Interviewer: Which surface of the target does the binder cover?

Designer: A patch of helix, strand and loop on a glyoxalase/fosfomycin resistance/dioxygenase domain-containing protein from Pedobacter, where hydrophobic side chains lie beside charged ones. The structures and effects here come from a prediction model, so real binding may differ.

Interviewer: The target sequence is: MSNVIRYASVYIQNETESISFYTQYLKFTFCENVKLGVDEEWWILRKDERAETGIILIKLSTKALSKSTLILHTHDCILAYCRLREAGATELSTPLYSSLGLSFSFYDPNGNKIMLLEERKYNDLEI

The 65-residue minibinder starts as: MTKKEIYERYKELLPYIPAKILLYRLKEKGVITEEQYKEALKLLKEGKKTPEEIFDEIGERFIKR

Modelled complex:
Amino acid sequence: MSNVIRYASVYIQNETESISFYTQYLKFTFCENVKLGVDEEWWILRKDERAETGIILIKLSTKALSKSTLILHTHDCILAYCRLREAGATELSTPLYSSLGLSFSFYDPNGNKIMLLEERKYNDLEI
Amino acid sequence: MTKKEIYERYKELLPYIPAKILLYRLKEKGVITEEQYKEALKLLKEGKKTPEEIFDEIGERFIKR
């Protein structure tokens, strides 16, 4: 048996606003809307139609929703930070270097935390 | 982004990211040459100039006319 992560999910309150956030700032593509009865609706996002992983935006009829943290890969954390700031994203943390690499965080419109992580080690620089 | 823009954005991060990492990334992006990178690292290692002073010197000597 070979289980893999297929989707991460977050709860949303407004689908139009949330889809716009994830497609415009994080460059996901909206792929599919799924209704799961009267109480739950999904919007499935992937980097493209053939991507094996993605994010599901979950809208529940109940209002007591937990907040999640998503950790996403970026190949250039500093460039991503600059581009998001220039695009008007707010509540950006300042990029920091840690044992995991370069990262920063910001929030979606629903209060979910998004961390962009560049997994890269600089331990062997000549200084 | 232009080389000047990359330089300016990286300089703003000096209080948060070690200067050696920012200098290496400037070289990787082609904003400074390998030789300029090595010169800047030497200045940083000598400790006679602050990271901000080193970045100002890079701006004047290698980025701005």
């Amino acid at each position: 048996m070979s289980n893999v992560i297929r989707y991460a999910s977050v709860y949303i309150q407004n689908e139009t606003e949330s889809i716009s956030f994830y497609t415009q700032y994080l460059k996901f593509t909206f792929c599919e809307n799924v209704k799961l009865g009267v109480d739950e609706e999904w919007w499935i996002l992937r980097k493209d139609e053939r991507a094996e992983t993605g994010i599901i935006l979950i809208k529940l009829s109940t209002k007591a929703l937990s907040k999640s943290t998503l950790i996403l890969h970026t190949h250039d954390c500093i460039l991503a930070y600059c581009r998001l700031r220039e695009a008007g994203a707010t509540e950006l943390s300042t990029p920091l270097y840690s044992s995991l690499g370069l990262s920063f965080s910001f929030y979606d419109p629903n209060g979910n935390k998004i961390m962009l992580l560049e997994e890269r080690k600089y331990n062997d620089l000549e200084i | 982004m232009t080389k000047k823009e990359i330089y300016e954005r990286y300089k703003e991060l000096l209080p948060y990211i070690p200067a050696k990492i920012l200098l290496y990334r400037l070289k990787e992006k082609g904003v400074i040459t390998e030789e300029q990178y090595k010169e800047a690292l030497k200045l940083l290692k000598e400790g006679k100039k602050t990271p901000e002073e080193i970045f100002d010197e890079i701006g004047e000597r290698f980025i701005k006319r």

Each mutant is built on the running best and compared with it. In your opinion, do the binder swaps P18G and I21L push affinity up or down?

Designer: Down, and far down, by prediction. Loop residue P18 grazes target Y97, and I21 in helix 2 rests against target Y97 and Y122. The mutant has no reliable placement, so contacts can't explain the loss, though glycine may loosen the loop.

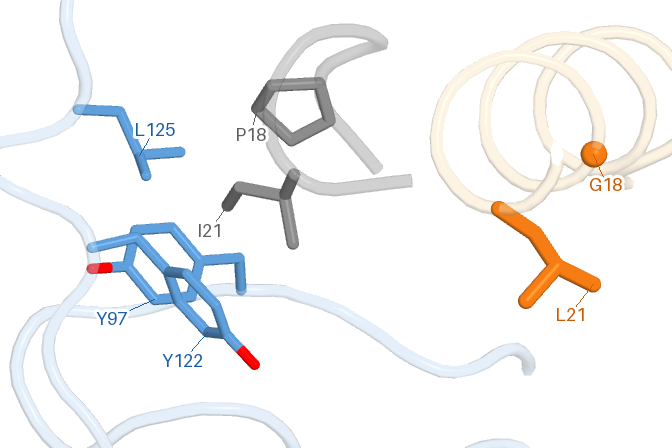
I21L and P18G overlaid on the earlier pose near target Y97, Y122 and L125, with old side chains gray, new ones orange and target residues blue. Dashes in these pictures mark polar contacts in a single prediction; the text follows the consensus of the predictions, so the two can differ.

Interviewer: Assess whether R9N with Y10K damages binding.

Designer: It does; predicted binding suffers. In helix 1, R9 lies against target C82 and Y10 against target I78. The mutant's position is uncertain, but trading an aromatic ring for a charge beside isoleucine could be costly.

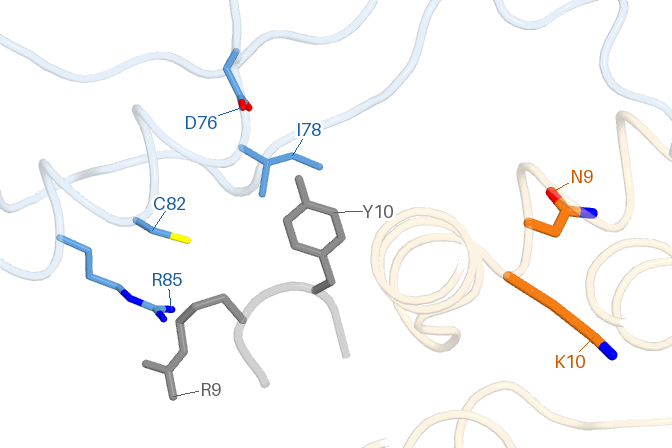
R9N and Y10K overlaid on the earlier pose, with target D76, I78, C82 and R85.

Interviewer: Would I21W disrupt binding?

Designer: Yes, binding is expected to weaken. The mutant can't be placed with confidence, so I can only infer that tryptophan is too bulky where isoleucine meets target Y97 and Y122. The starting design remains the running best.

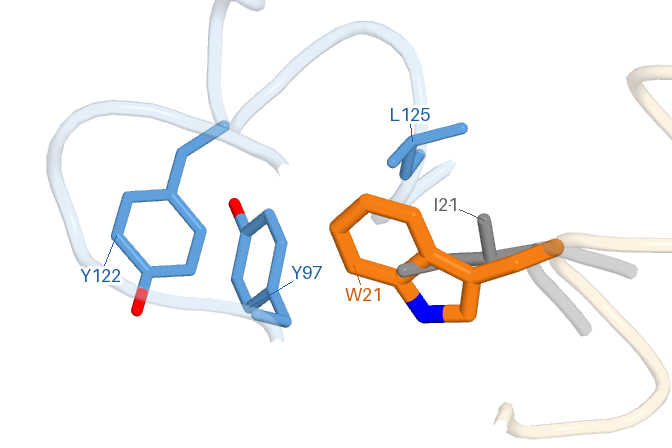
I21W with target Y97, Y122 and L125.

Interviewer: Up, down, or flat: binding after T2S and K20R?

Designer: Up, in the prediction, and both swaps carry forward. Position 2, near the binder's tip, has no lasting contact either way. In helix 2, K20 leans on target L125 and I127, while arginine only brushes target Y97, Y122 and L125. These contacts don't explain the gain.

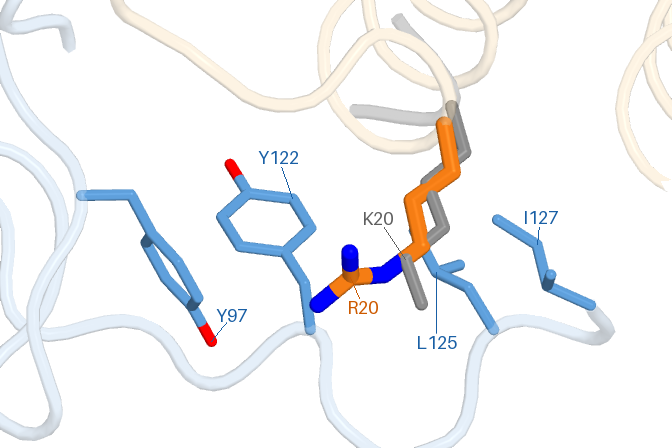
K20R with target Y97, Y122, L125 and I127.

Interviewer: What's the binding verdict on L13F?

Designer: Favorable: much stronger predicted binding. Leucine in helix 1 sits against target I78 and P95; phenylalanine keeps both and reaches Y81, probably filling that hydrophobic site better. Binder R9 also gains target L79, and binder Y10 a hydrogen bond to target D76, though binder R25 loses one to target Y122. This becomes the running best.

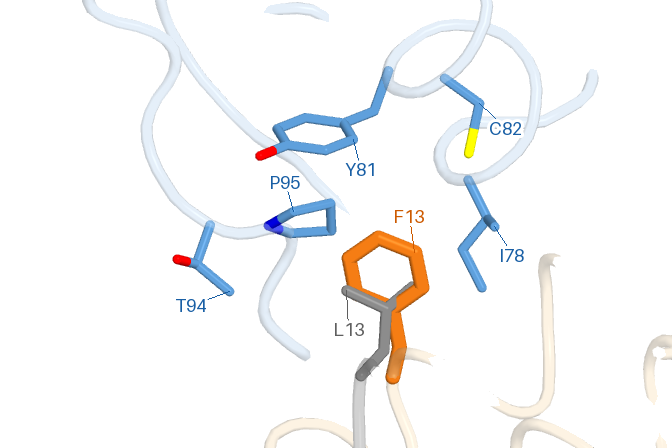
L13F with target I78, Y81, C82, T94 and P95.

Interviewer: Would a mutant with R9K and E34P outcompete the running best?

Designer: Yes, the model suggests it would, so both swaps stay. Lysine keeps arginine's contacts with target L79 and C82 and its salt bridge to E86, but no longer crowds the target's positive R85. Position 34, in helix 3, makes no stable contact either way. Less repulsion is a plausible reason, though neither swap is isolated.

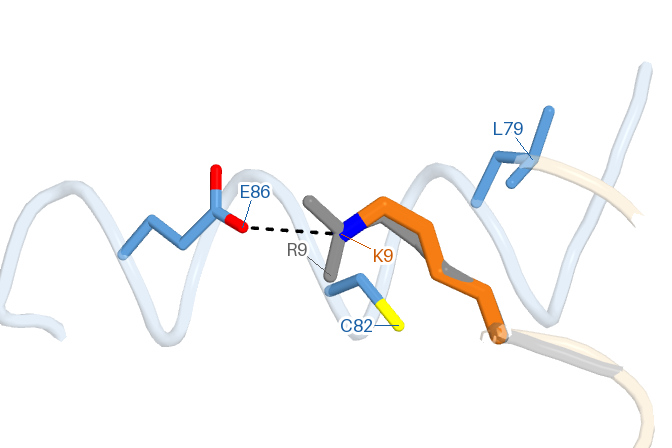
R9K with target L79, C82 and E86.

Interviewer: Which way do you think K9N and R25M push affinity?

Designer: Down, steeply, as modelled. Asparagine gives up the salt bridge to target E86. In helix 2, R25 pairs with target D76 and E118, hydrogen-bonds to the H75 backbone and touches Y122; methionine meets only target L102. Binder E28 also loses its bridge to target R120. Binder K29 gains one to target E118, apparently too little to compensate.

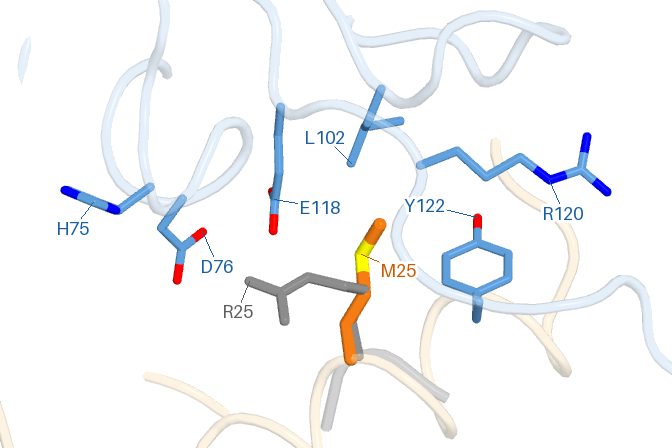
R25M with target H75, D76, L102, E118, R120 and Y122.

Interviewer: Does K9M with L22Y damage binding?

Designer: It does; computed binding suffers badly. Methionine lies against target I78, L79 and C82 but cannot pair with E86. In helix 2, tyrosine presses on target I78, which leucine only skims, while binder I17 loses that contact. The missing charge, crowding by the ring, or both could be responsible.

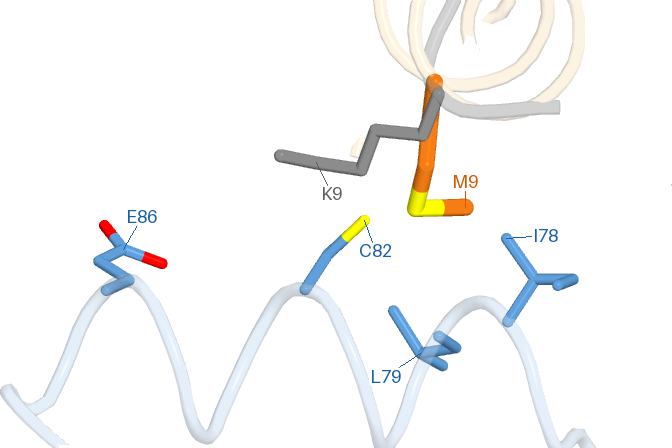
K9M with target I78, L79, C82 and E86.

Interviewer: Would I17E and R20Q disrupt binding?

Designer: Yes, severely, according to the prediction. Loop residue I17 nestles against target I78, P95 and L102, which glutamate hardly reaches. R20 by now rests on target I127, whereas glutamine just grazes target E126. I suspect a charge is poorly suited to that greasy site under the loop, but the swaps come together.

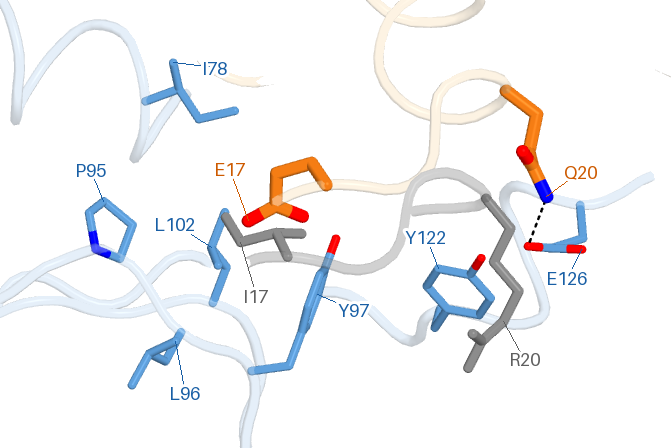
I17E and R20Q with target I78, P95, Y97, L102 and E126.

Interviewer: Is binding up, down, or flat after I21P?

Designer: Down, the model predicts. Proline keeps target Y97 and Y122 but misses L102, which isoleucine reaches in the running best. Binder I17 also loses target I78, and binder Y24 loses target I127. Proline is shorter and has no backbone amide hydrogen, so it may both underfill the site and distort helix 2.

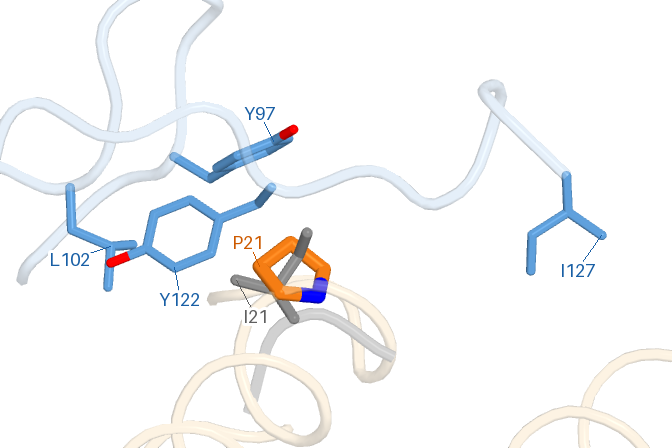
I21P with target Y97, L102, Y122 and I127.

Interviewer: What's the verdict on F13V with Y16G?

Designer: Unfavorable: weaker predicted binding. Valine holds target I78 and P95 but falls short of Y81 and C82, both within the ring's reach. Glycine removes the loop tyrosine's contact with target T94. Each swap takes away packing surface, so either could contribute.

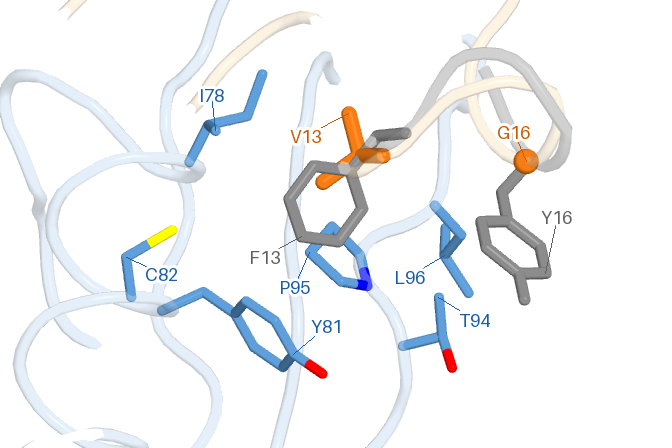
F13V and Y16G with target I78, Y81, C82, T94 and P95.

Interviewer: Would a mutant with E12I and K29E outcompete the running best?

Designer: No, it is expected to lose by a wide margin. E12 in helix 1 forms a salt bridge with target R85, while isoleucine finds no steady partner. K29 in helix 2 pairs with target D76, and glutamate sets one negative charge beside another. Binder R20 gains hydrogen bonds, but the poorer charge matching seems to outweigh them.

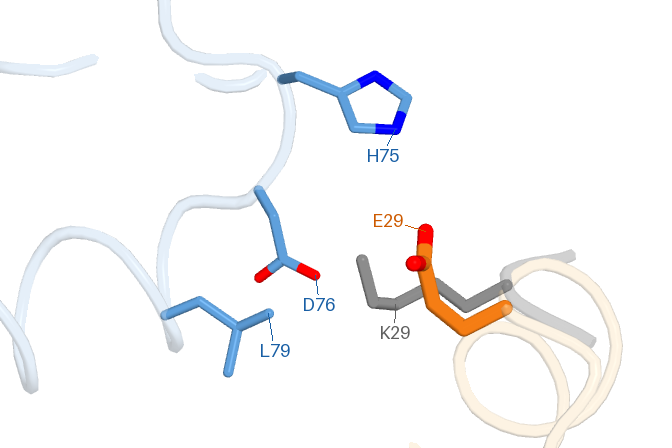
K29E with target H75, D76 and L79.

Interviewer: What's your view of Y10W with Y16S: affinity up or down?

Designer: Down sharply, by prediction. Binder Y10 hydrogen-bonds to target D76 and lies against D76, I78 and L79; tryptophan, lacking the hydroxyl, keeps only I78. Binder K9 also slips off target L79 and C82. Serine trades target T94 for L96 and hydrogen bonds to the backbone of P95 and Y97, so new hydrogen bonds don't guarantee a gain.

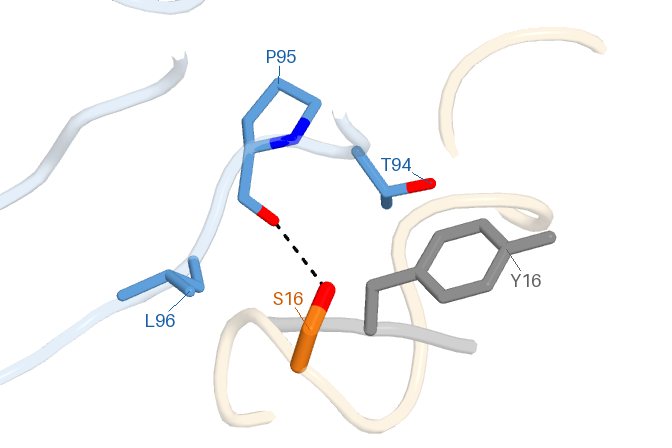
Y16S with target T94, P95 and L96.

Interviewer: Assess whether I6V with I21M harms binding.

Designer: It does; modelled binding falls a long way. I6 in helix 1 only skims target L79, and valine loses even that. Methionine keeps target Y97 and Y122 but drops L102, and binder R25 loses its hydrogen bond to the target's H75 backbone. A flexible chain may seat helix 2 less well than branched isoleucine, though I6V could share the blame.

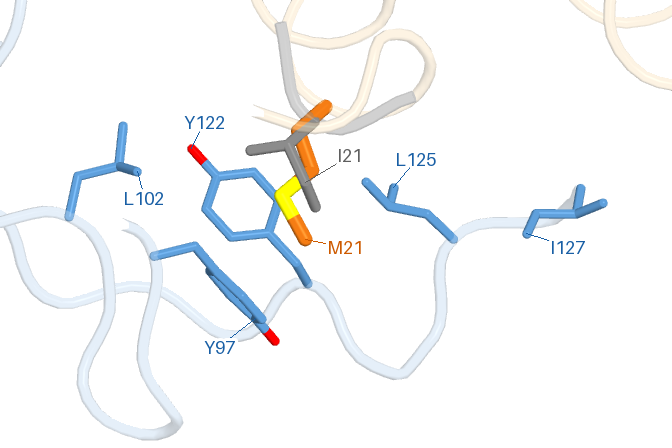
I21M with target Y97, L102, Y122, L125 and I127.

Interviewer: Would R25N disrupt binding?

Designer: No, predicted binding looks about the same. Arginine's salt bridges to target D76 and E118 go, but so does its closeness to the target's positive R120. Asparagine instead hydrogen-bonds to target R120 and Y122, which may balance the loss. So those bridges alone are unlikely to explain the result for K9N with R25M. The running best keeps arginine.

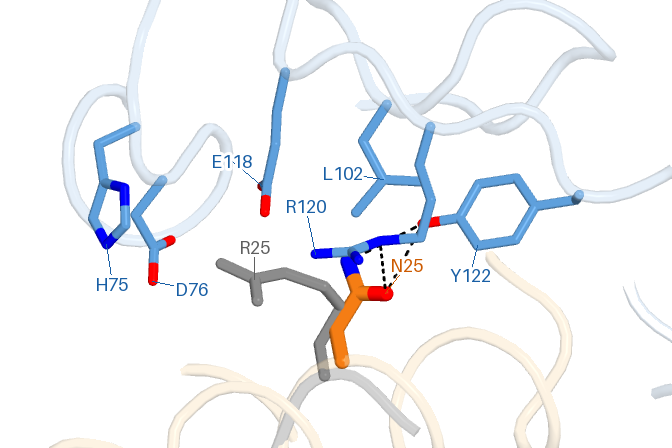
R25N with target H75, D76, L102, E118, R120 and Y122.

Interviewer: Up, down, or flat after I17S and Y24M?

Designer: Far down, as computed. Serine gives up the loop's hold on target I78, P95 and L102. In helix 2, Y24 spans target Y122, L125 and I127, while methionine retains only Y122. Two hydrophobic contact areas shrink at once, and I can't apportion the loss.

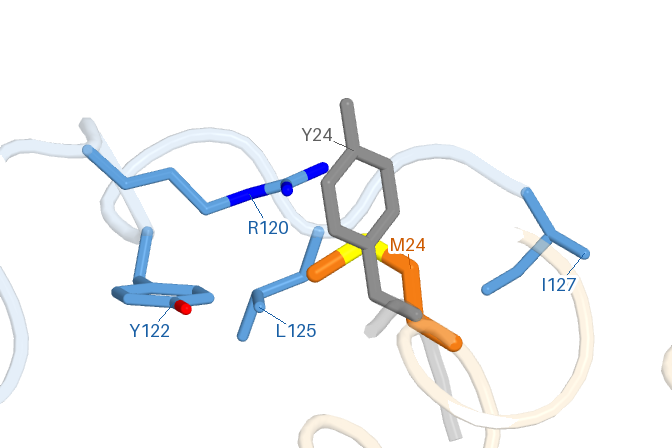
Y24M with target R120, Y122, L125 and I127.

Interviewer: What's the binding verdict on K9S with R20E?

Designer: Unfavorable: binding is predicted to weaken. Serine scarcely reaches target I78, L79 and C82, and lysine's salt bridge to target E86 disappears. Glutamate has no stable contact where arginine rests on target I127. Lost reach or lost positive charge could matter at either site.

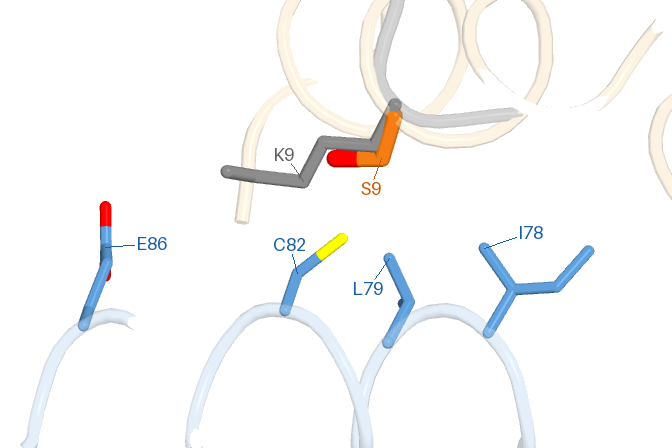
K9S with target I78, L79, C82 and E86.

Interviewer: Which design is best overall?

Designer: The one carrying T2S, R9K, L13F, K20R and E34P. It is predicted to bind far better than the start, and its interface is confidently modelled. Its sequence is: MSKKEIYEKYKEFLPYIPARILLYRLKEKGVITPEQYKEALKLLKEGKKTPEEIFDEIGERFIKR

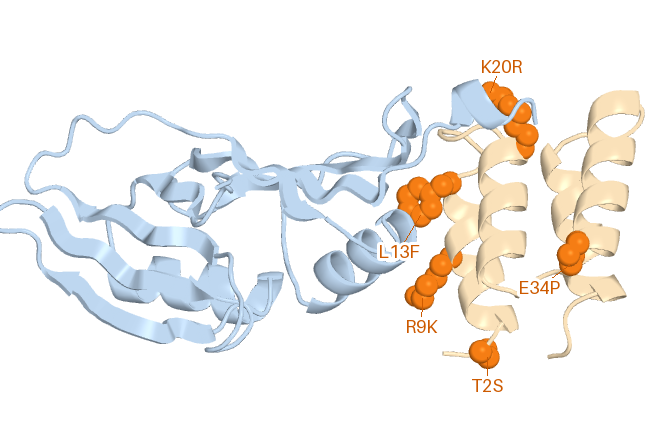
The final complex, with the target pale blue, the binder pale orange and side chains that differ from the start as orange spheres.

Interviewer: What does this target want from a binder?

Designer: The predictions favor a well-filled hydrophobic center. The clearest gain is phenylalanine at binder position 13, against target I78, Y81, C82 and P95. Position 21 favors isoleucine, against target Y97, L102 and Y122: tryptophan and proline each do worse alone, and leucine and methionine appear in losing pairs.

Evidence from paired swaps is less certain. It supports keeping binder I17 on target I78, P95 and L102, along with the binder's tyrosines: Y10 bonded to target D76, Y16 on target T94, and Y24 across target Y122, L125 and I127.

Around that center, the predictions favor opposite charges: binder K9 with target E86, binder E12 with target R85, and binder K29 with target D76. Binder E28 pairs with target R120, though no swap tests it. Binder position 20 does best with arginine, and position 25 accepts arginine or asparagine, both able to hydrogen-bond.

The predictions argue against polar side chains at binder position 17, glycine in that loop, shrinking the interface aromatics, removing the positive charge at binder position 9, and placing an acid beside target D76.